# Fitting an antibody to a four-helix bundle

A tryptophan sits in a loop of our target, a four-helix bundle protein from Bacteroidota. It offers an antibody both a broad ring to lean on and a backbone to hydrogen-bond with.

Target: MERDLKGRTKKFALSIINLVELLPNTISGRAIANQLIRCGTSVAANYRAATRSRSDKEFVAKIGIVIEEADESEFWLEMIQEKGWFDVSLLKQEANELIAIFVSIVKKMKLK

Starting antibody Fv: VH: QVQLVQSGAEVKKPGSSVKVSCKASGGTLTKYFVHWVRQAPGQGLEYLGYILMKEDYSNYNEKFKGRVTITADKSTSTAYMELSSLRSEDTAVYYCARSGNITMGGKDDYWGQGTMVTVSS VL: DVVMTQSPLSLPVTLGQPASISCRSSQSLQFVPGLNLLYWFQQRPGQSPRRLIYKASNRDSGVPDRFSGSGSGTDFTLKISRVEAEDVGVYYCMQIMKQPLTFGQGTKLEIK

Folding the sequences together gives this model.
Amino acid sequence: MERDLKGRTKKFALSIINLVELLPNTISGRAIANQLIRCGTSVAANYRAATRSRSDKEFVAKIGIVIEEADESEFWLEMIQEKGWFDVSLLKQEANELIAIFVSIVKKMKLK
Amino acid sequence: QVQLVQSGAEVKKPGSSVKVSCKASGGTLTKYFVHWVRQAPGQGLEYLGYILMKEDYSNYNEKFKGRVTITADKSTSTAYMELSSLRSEDTAVYYCARSGNITMGGKDDYWGQGTMVTVSS
Amino acid sequence: DVVMTQSPLSLPVTLGQPASISCRSSQSLQFVPGLNLLYWFQQRPGQSPRRLIYKASNRDSGVPDRFSGSGSGTDFTLKISRVEAEDVGVYYCMQIMKQPLTFGQGTKLEIK
Repeated sequence: MERDLKGRTKKFALSIINLVELLPNTISGRAIANQLIRCGTSVAANYRAATRSRSDKEFVAKIGIVIEEADESEFWLEMIQEKGWFDVSLLKQEANELIAIFVSIVKKMKLK
Repeated sequence: QVQLVQSGAEVKKPGSSVKVSCKASGGTLTKYFVHWVRQAPGQGLEYLGYILMKEDYSNYNEKFKGRVTITADKSTSTAYMELSSLRSEDTAVYYCARSGNITMGGKDDYWGQGTMVTVSS
Repeated sequence: DVVMTQSPLSLPVTLGQPASISCRSSQSLQFVPGLNLLYWFQQRPGQSPRRLIYKASNRDSGVPDRFSGSGSGTDFTLKISRVEAEDVGVYYCMQIMKQPLTFGQGTKLEIK
């Protein structure tokens, strides 16, 4: 279960890297690519950091960052979809699923 | 019904340039990607690059960088591929293909009929 | 560049019999779980290429159901359940994961 999230967030980050390499090198394409690669890869990096937390409070704070980066990733994916450059509906759905999972994790931790 | 109509066959000498046109009939190219692919006689398909007409942005296969130029005229809904410094190995049928996305073979895809370019002395 | 390797390069088939064409990529074409960025094209003699299969397993509009695609990651297969005379031509796999887009060498299907 926990191994699945580490692998799942890594696969998400790799998919974002593949996507940004396909975007047109226009002003808007570069701007979106730069934002998306940062936030999309940060989902995985921050989750990995969260798994090394030494307290529940530290973990919750770091998962909060993961949620923010996943939400920002969804926004830039929406922009790519609206521009019509590539059909990112499945990747956008994955971002939404990750957000829901991490929100649920935070809720459980706060009820402790 | 959308058709992509390409310019006619050309015979060129080594060292010259060729410019192949691709125009939509019964539709438009202006909101689409236009990809260019070639096929030497008896050989497989080779990708040249694309243009995103709406943003006037072209991307080229690095193998052809410096020799290929892909352009467009939005007012006539026409894309162009120009290959310079022609060699005998550039003899091929050149195809254009319209795509709804940056990766060839997307929504509303259509191929041109092909343009034979022969390079001989 | 992503190298696409087809096997066999020549495929003589008896009319009404099945045919199978293999395509292997030098890199994974898995964009997200369940989505592989590979197309199959058919080129009949004297014609422009025509897309048969998109995203590894989805038949394009107007493609007979005797054509099916399968595979994931680096290994993909195109199958024709019962070969008809109109199926003569060259079949290409193409990866759409990375620029430049690249094709397999082609498989020439002939009736014995």

That tryptophan is Trp85. Antibody residues are marked HC (heavy chain) or LC (light chain) and numbered sequentially along each chain; unmarked residues belong to the target. Structures and outcomes are computed rather than measured, with each mutation's effect inferred from the predicted interface. Every variant is built on the working design, the best so far, and only improvements carry forward.

## 1. HC Tyr57→Asn

Problem: Can a small amide replace this CDR-H2 ring?

Solution: The modelled interface deteriorates. The tyrosine lies against Pro24, Asn25 and Thr26, and the variant cannot be placed reliably. Asparagine probably covers too little of that loop.

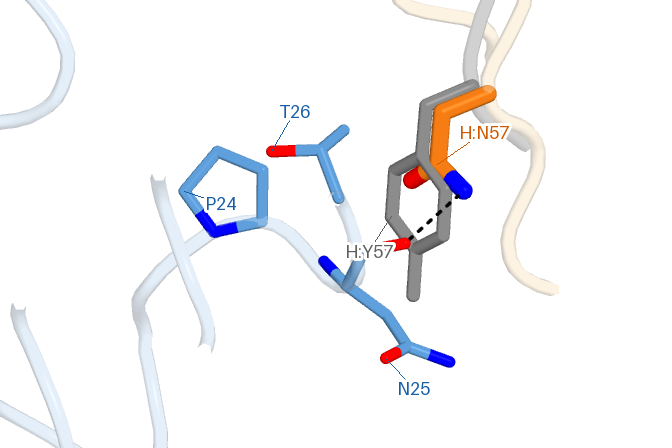
HC Tyr57→Asn, with the old side chain gray, the new one orange, and target Pro24, Asn25 and Thr26 blue. Dashes in these pictures mark polar contacts in a single prediction; some don't hold up in repeat predictions, and the text doesn't count them.

## 2. HC Ile102→Trp

Problem: What does a much larger hydrophobe do in CDR-H3?

Solution: It makes the modelled interface deteriorate. Isoleucine touches Leu22, Leu23 and Pro24 while hydrogen-bonding to Trp85, backbone to backbone. With tryptophan the docking is uncertain, perhaps because its bulk disturbs that pairing.

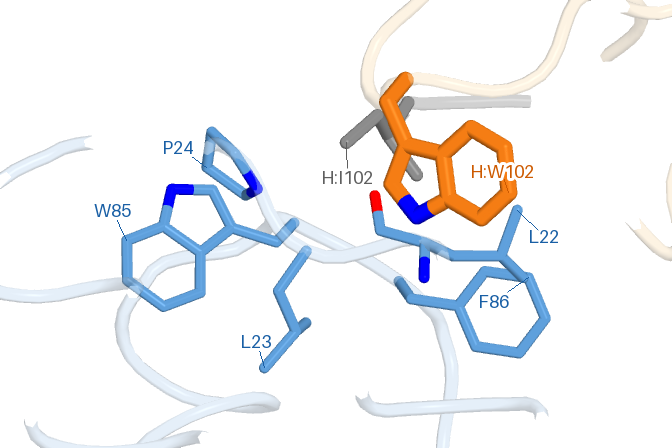
HC Ile102→Trp, overlaid on the working design's pose, near Leu22, Pro24 and Trp85.

## 3. HC Asn101→Gly

Problem: Does this CDR-H3 position need a side chain?

Solution: Without one, the modelled interface deteriorates. Asparagine only grazes Gly84, Trp85 and Phe86, so contacts hardly explain why the placement becomes unreliable. Glycine may loosen the antibody loop.

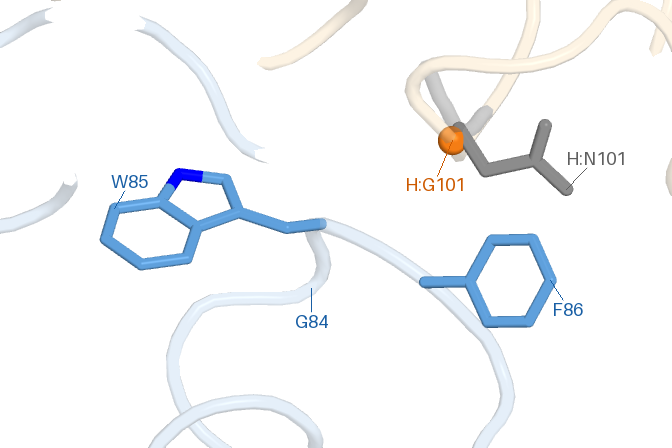
HC Asn101→Gly beside Gly84, Trp85 and Phe86.

## 4. HC Ile102→Phe

Problem: Would a single aromatic ring fit here?

Solution: Again the modelled interface deteriorates, and no dependable arrangement emerges. The surface from Leu22 to Pro24 seems to suit compact, branched isoleucine better than either aromatic.

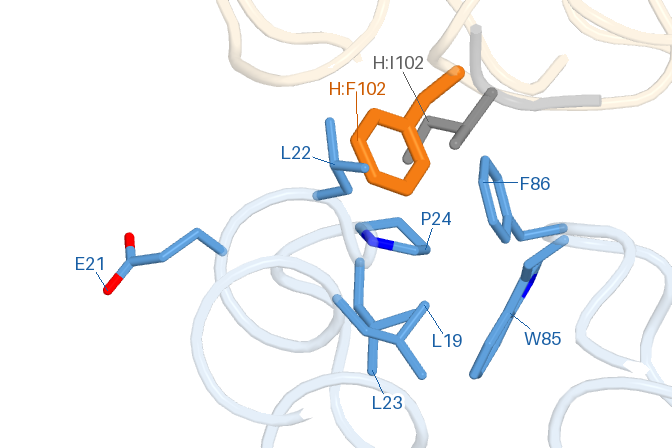
HC Ile102→Phe, overlaid on the working design's pose, near Leu22, Leu23, Pro24 and Trp85.

## 5. HC Tyr57→Trp

Problem: Suppose this position stays aromatic but grows?

Solution: The modelled interface deteriorates. Tyrosine's fit along Pro24, Asn25 and Thr26 gives way to an uncertain pose, suggesting that aromatic character alone is insufficient and shape matters too.

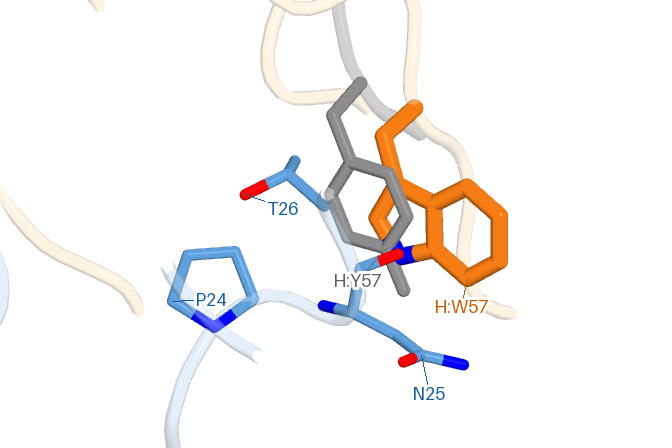
HC Tyr57→Trp beside Pro24, Asn25 and Thr26.

## 6. HC Leu52→Ala

Problem: What follows from trimming this CDR-H2 leucine?

Solution: The modelled interface deteriorates. Leucine rests on the nonpolar ring of Pro24, which a methyl group probably cannot reach, and the variant finds no convincing position.

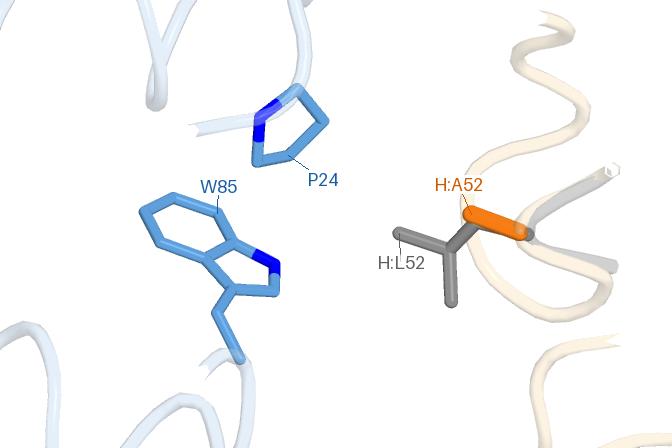
HC Leu52→Ala, overlaid on the working design's pose, near Pro24 and Trp85.

## 7. HC Tyr57→Lys

Problem: Could a long, charged side chain serve here?

Solution: With lysine the modelled interface deteriorates, leaving the docking unresolved. Pro24, Asn25 and Thr26 offer no negative charge, and a flexible chain likely covers them less well than a flat ring.

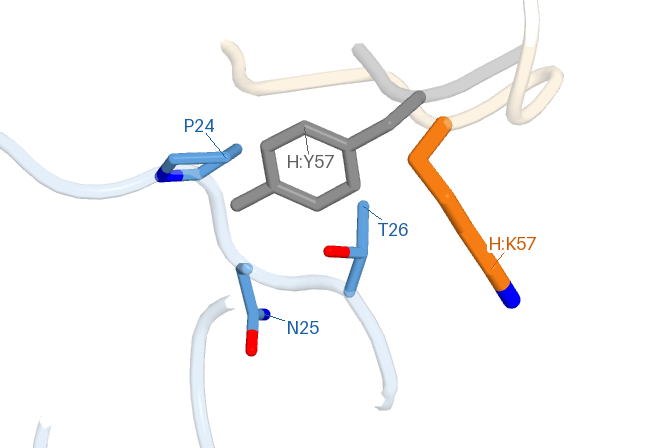
HC Tyr57→Lys beside Pro24, Asn25 and Thr26.

## 8. HC Thr103→Met

Problem: How does a longer, greasier residue fare in this part of CDR-H3?

Solution: The modelled interface deteriorates. Threonine already reaches Leu22 and Phe86. Methionine matches their chemistry but may lack room, though its pose is too uncertain to tell.

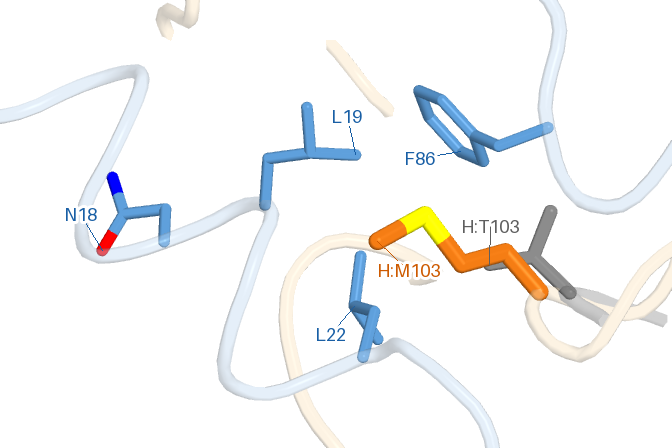
HC Thr103→Met, overlaid on the working design's pose, near Leu22 and Phe86.

## 9. HC Gly100→Leu

Problem: What if this glycine acquires a hydrophobic side chain?

Solution: The modelled interface holds about steady, so the mutation is not kept. Both residues merely brush Gly84. Elsewhere, HC Phe33 gains contact with Pro24 while HC Ile102 loses Leu23, possibly an even trade.

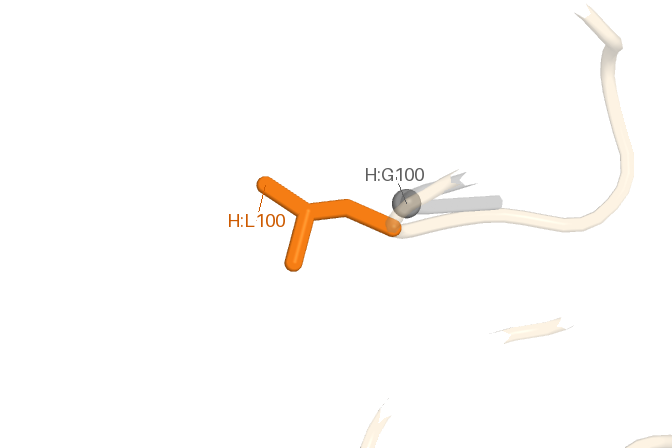
HC Gly100→Leu, with no target residue near enough to draw.

## 10. HC Phe33→Tyr

Problem: Does one added hydroxyl in CDR-H1 matter?

Solution: It does, and the modelled interface deteriorates. Phenylalanine sits against Trp85, whereas the variant cannot be confidently positioned. The hydroxyl may crowd the site or be buried without a partner.

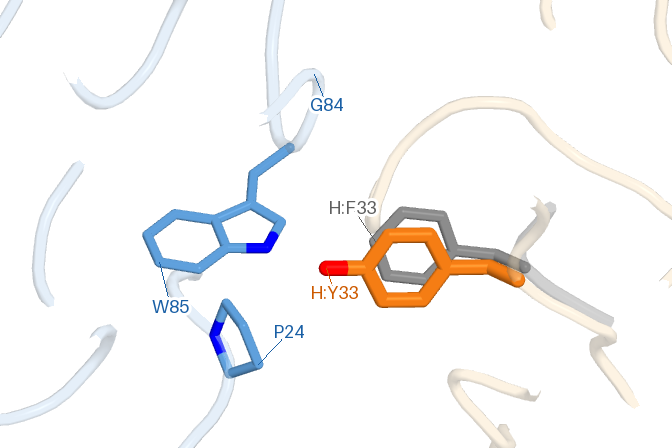
HC Phe33→Tyr, overlaid on the working design's pose, near Pro24, Gly84 and Trp85.

## 11. HC Gly105→Ser

Problem: Can serine stand in for this CDR-H3 glycine?

Solution: The modelled interface deteriorates, and the pose becomes doubtful. Glycine makes no lasting target contact, so contacts give no explanation. Perhaps the loop needs its backbone freedom.

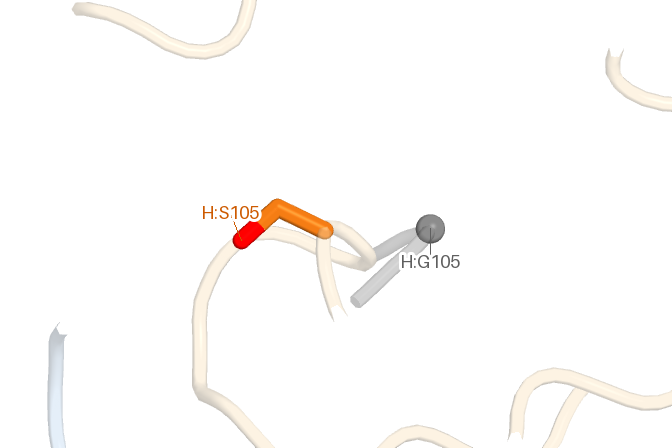
HC Gly105→Ser, with no target residue near enough to draw.

## 12. HC Asn101→Thr

Problem: Are two small polar residues interchangeable here?

Solution: Threonine makes the modelled interface deteriorate, with no trustworthy placement. Since glycine does likewise, asparagine may help shape CDR-H3 despite only skimming the Trp85 loop.

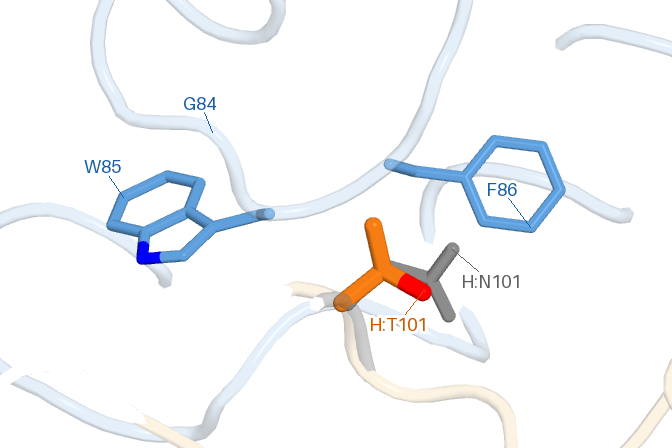
HC Asn101→Thr beside Gly84, Trp85 and Phe86.

## 13. LC Val32→Phe

Problem: What happens when this CDR-L1 valine becomes aromatic?

Solution: The modelled interface improves. Phenylalanine keeps valine's contacts with Leu90 and Leu91 and also reaches Glu94. This helix face apparently has room for a ring, which can cover the leucines and the nonpolar stem of the glutamate. The variant becomes the working design.

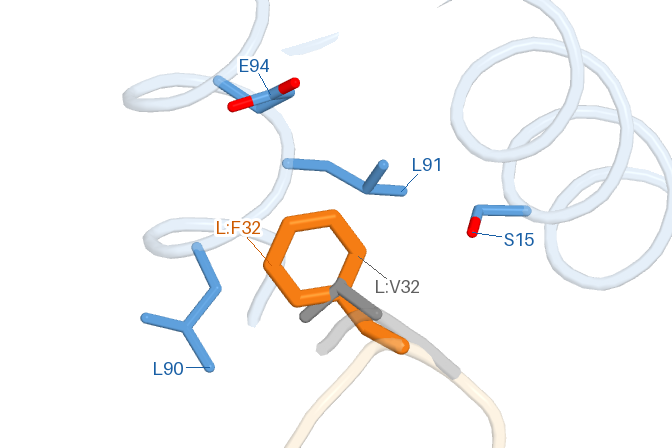
LC Val32→Phe among Ser15, Leu90, Leu91 and Glu94.

## 14. HC Tyr57→Thr

Problem: Is a hydroxyl without the ring enough?

Solution: The modelled interface deteriorates. Threonine retains the Thr26 contact and a hydrogen bond to the Asn25 backbone, which tyrosine makes in the current working design. But packing against Pro24 and Asn25 disappears, and HC Ile102 loses Leu23. The hydrogen bond seems unable to compensate for the missing surface.

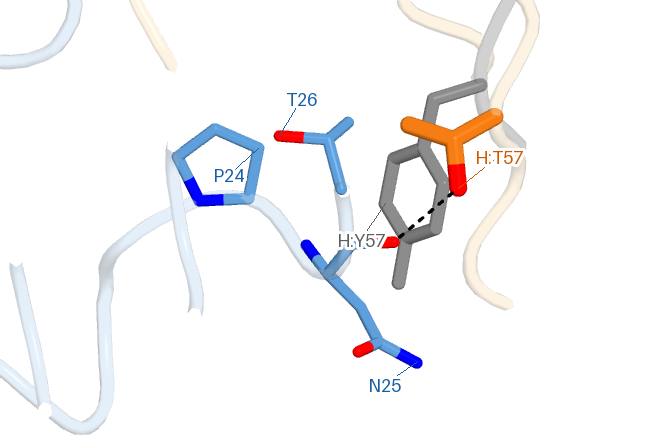
HC Tyr57→Thr beside Pro24, Asn25 and Thr26.

## 15. LC Ile96→Ala

Problem: What comes of shrinking this CDR-L3 residue?

Solution: The modelled interface improves greatly. Neither residue does more than graze Leu22; the changes lie elsewhere. LC Phe31 gains packing with Leu22 and a backbone hydrogen bond to Asn18, while giving up Leu91. HC Glu55 now meets Trp85, and HC Ile102 leaves Leu23. Removing bulk plausibly lets neighbouring loops settle differently against the target. The mutation joins LC Val32→Phe in the working design.

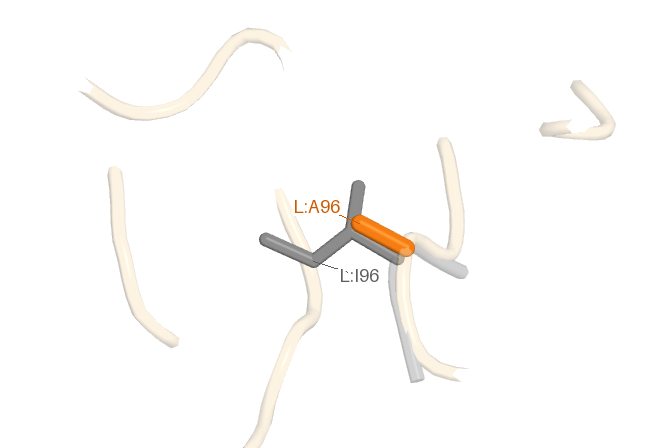
LC Ile96→Ala, with no target residue near enough to draw.

## 16. HC Tyr57→Asp

Problem: How does a short, acidic side chain compare?

Solution: The modelled interface deteriorates sharply. Aspartate touches Thr26 but loses Pro24 and Asn25, and HC Glu55 loses both its hydrogen bond and its packing with Trp85. Beyond removing the ring, the mutation may repel that nearby glutamate.

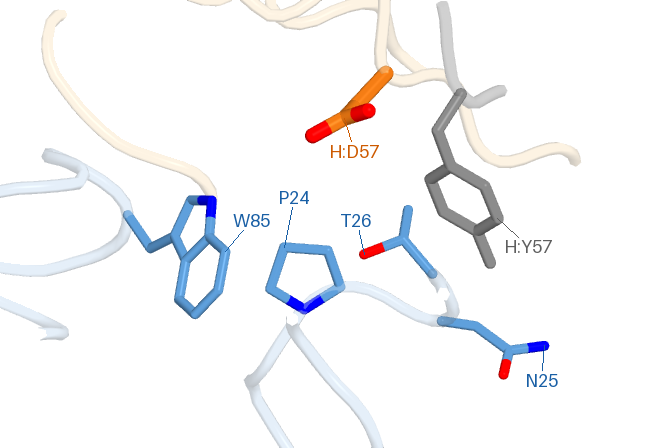
HC Tyr57→Asp with Pro24, Asn25, Thr26 and Trp85.

## 17. HC Phe33→Leu

Problem: Can an aliphatic hydrophobe do this ring's job?

Solution: With leucine, the modelled interface deteriorates. The position loses its steady contact with Trp85. HC Leu52 picks up that tryptophan, HC Ile102 trades Pro24 for Leu22, and LC Phe32 loses Ser15. Taken with the tyrosine result, this suggests that a plain phenyl ring has the appropriate reach and polarity.

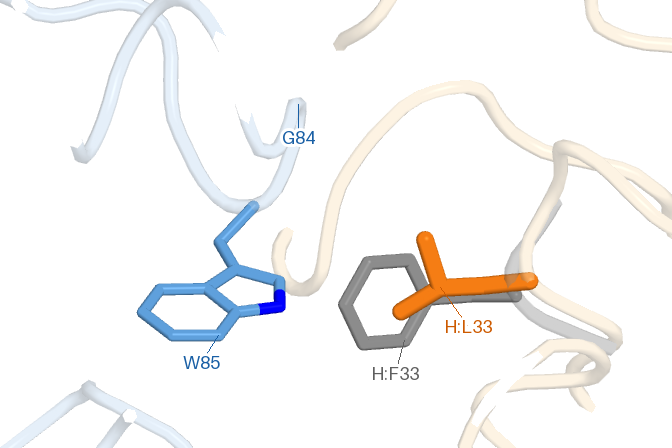
HC Phe33→Leu beside Gly84 and Trp85.

## What does this target want from a binder?

The best design carries LC Val32→Phe + LC Ile96→Ala. Its modelled interface is greatly improved over the start, although the prediction is only moderately confident.

Best design: VH: QVQLVQSGAEVKKPGSSVKVSCKASGGTLTKYFVHWVRQAPGQGLEYLGYILMKEDYSNYNEKFKGRVTITADKSTSTAYMELSSLRSEDTAVYYCARSGNITMGGKDDYWGQGTMVTVSS VL: DVVMTQSPLSLPVTLGQPASISCRSSQSLQFFPGLNLLYWFQQRPGQSPRRLIYKASNRDSGVPDRFSGSGSGTDFTLKISRVEAEDVGVYYCMQAMKQPLTFGQGTKLEIK

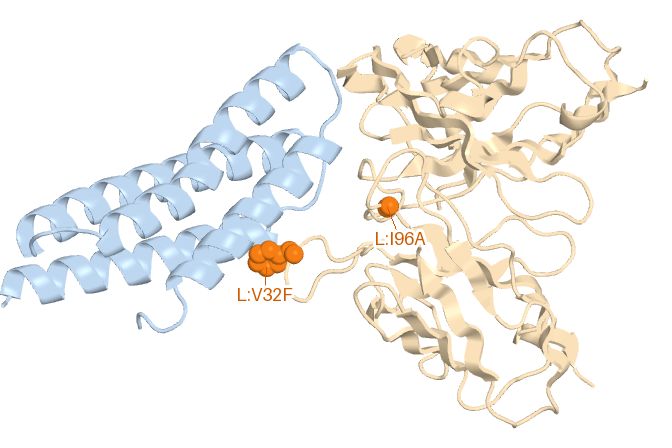
The final complex, with the target pale blue, the antibody pale orange, and LC Val32→Phe + LC Ile96→Ala as orange spheres.

At the target's loops, the predictions favor closely matched shapes. Trp85 takes a phenyl ring from HC Phe33 and a backbone hydrogen bond from compact HC Ile102. HC Tyr57 spans Pro24 to Thr26, while acidic HC Glu55 hydrogen-bonds to Thr26 and Trp85 and forms a salt bridge with Lys83.

Along the helices, they favor aromatic coverage: LC Phe31 over Asn18, Leu19 and Leu22, and LC Phe32 over Ser15, Leu90, Leu91 and Glu94, together with a small residue at LC position 96. Between these patches, short HC Thr103 and hydrophobic LC Leu37 meet Phe86, and positive LC Lys55 pairs with Asp87.

The predictions disfavor replacing HC Tyr57 or HC Phe33, enlarging HC Ile102 or HC Thr103, and trimming HC Leu52. They also favor keeping HC Asn101 and HC Gly105, so a residue with little target contact should not be assumed free to change.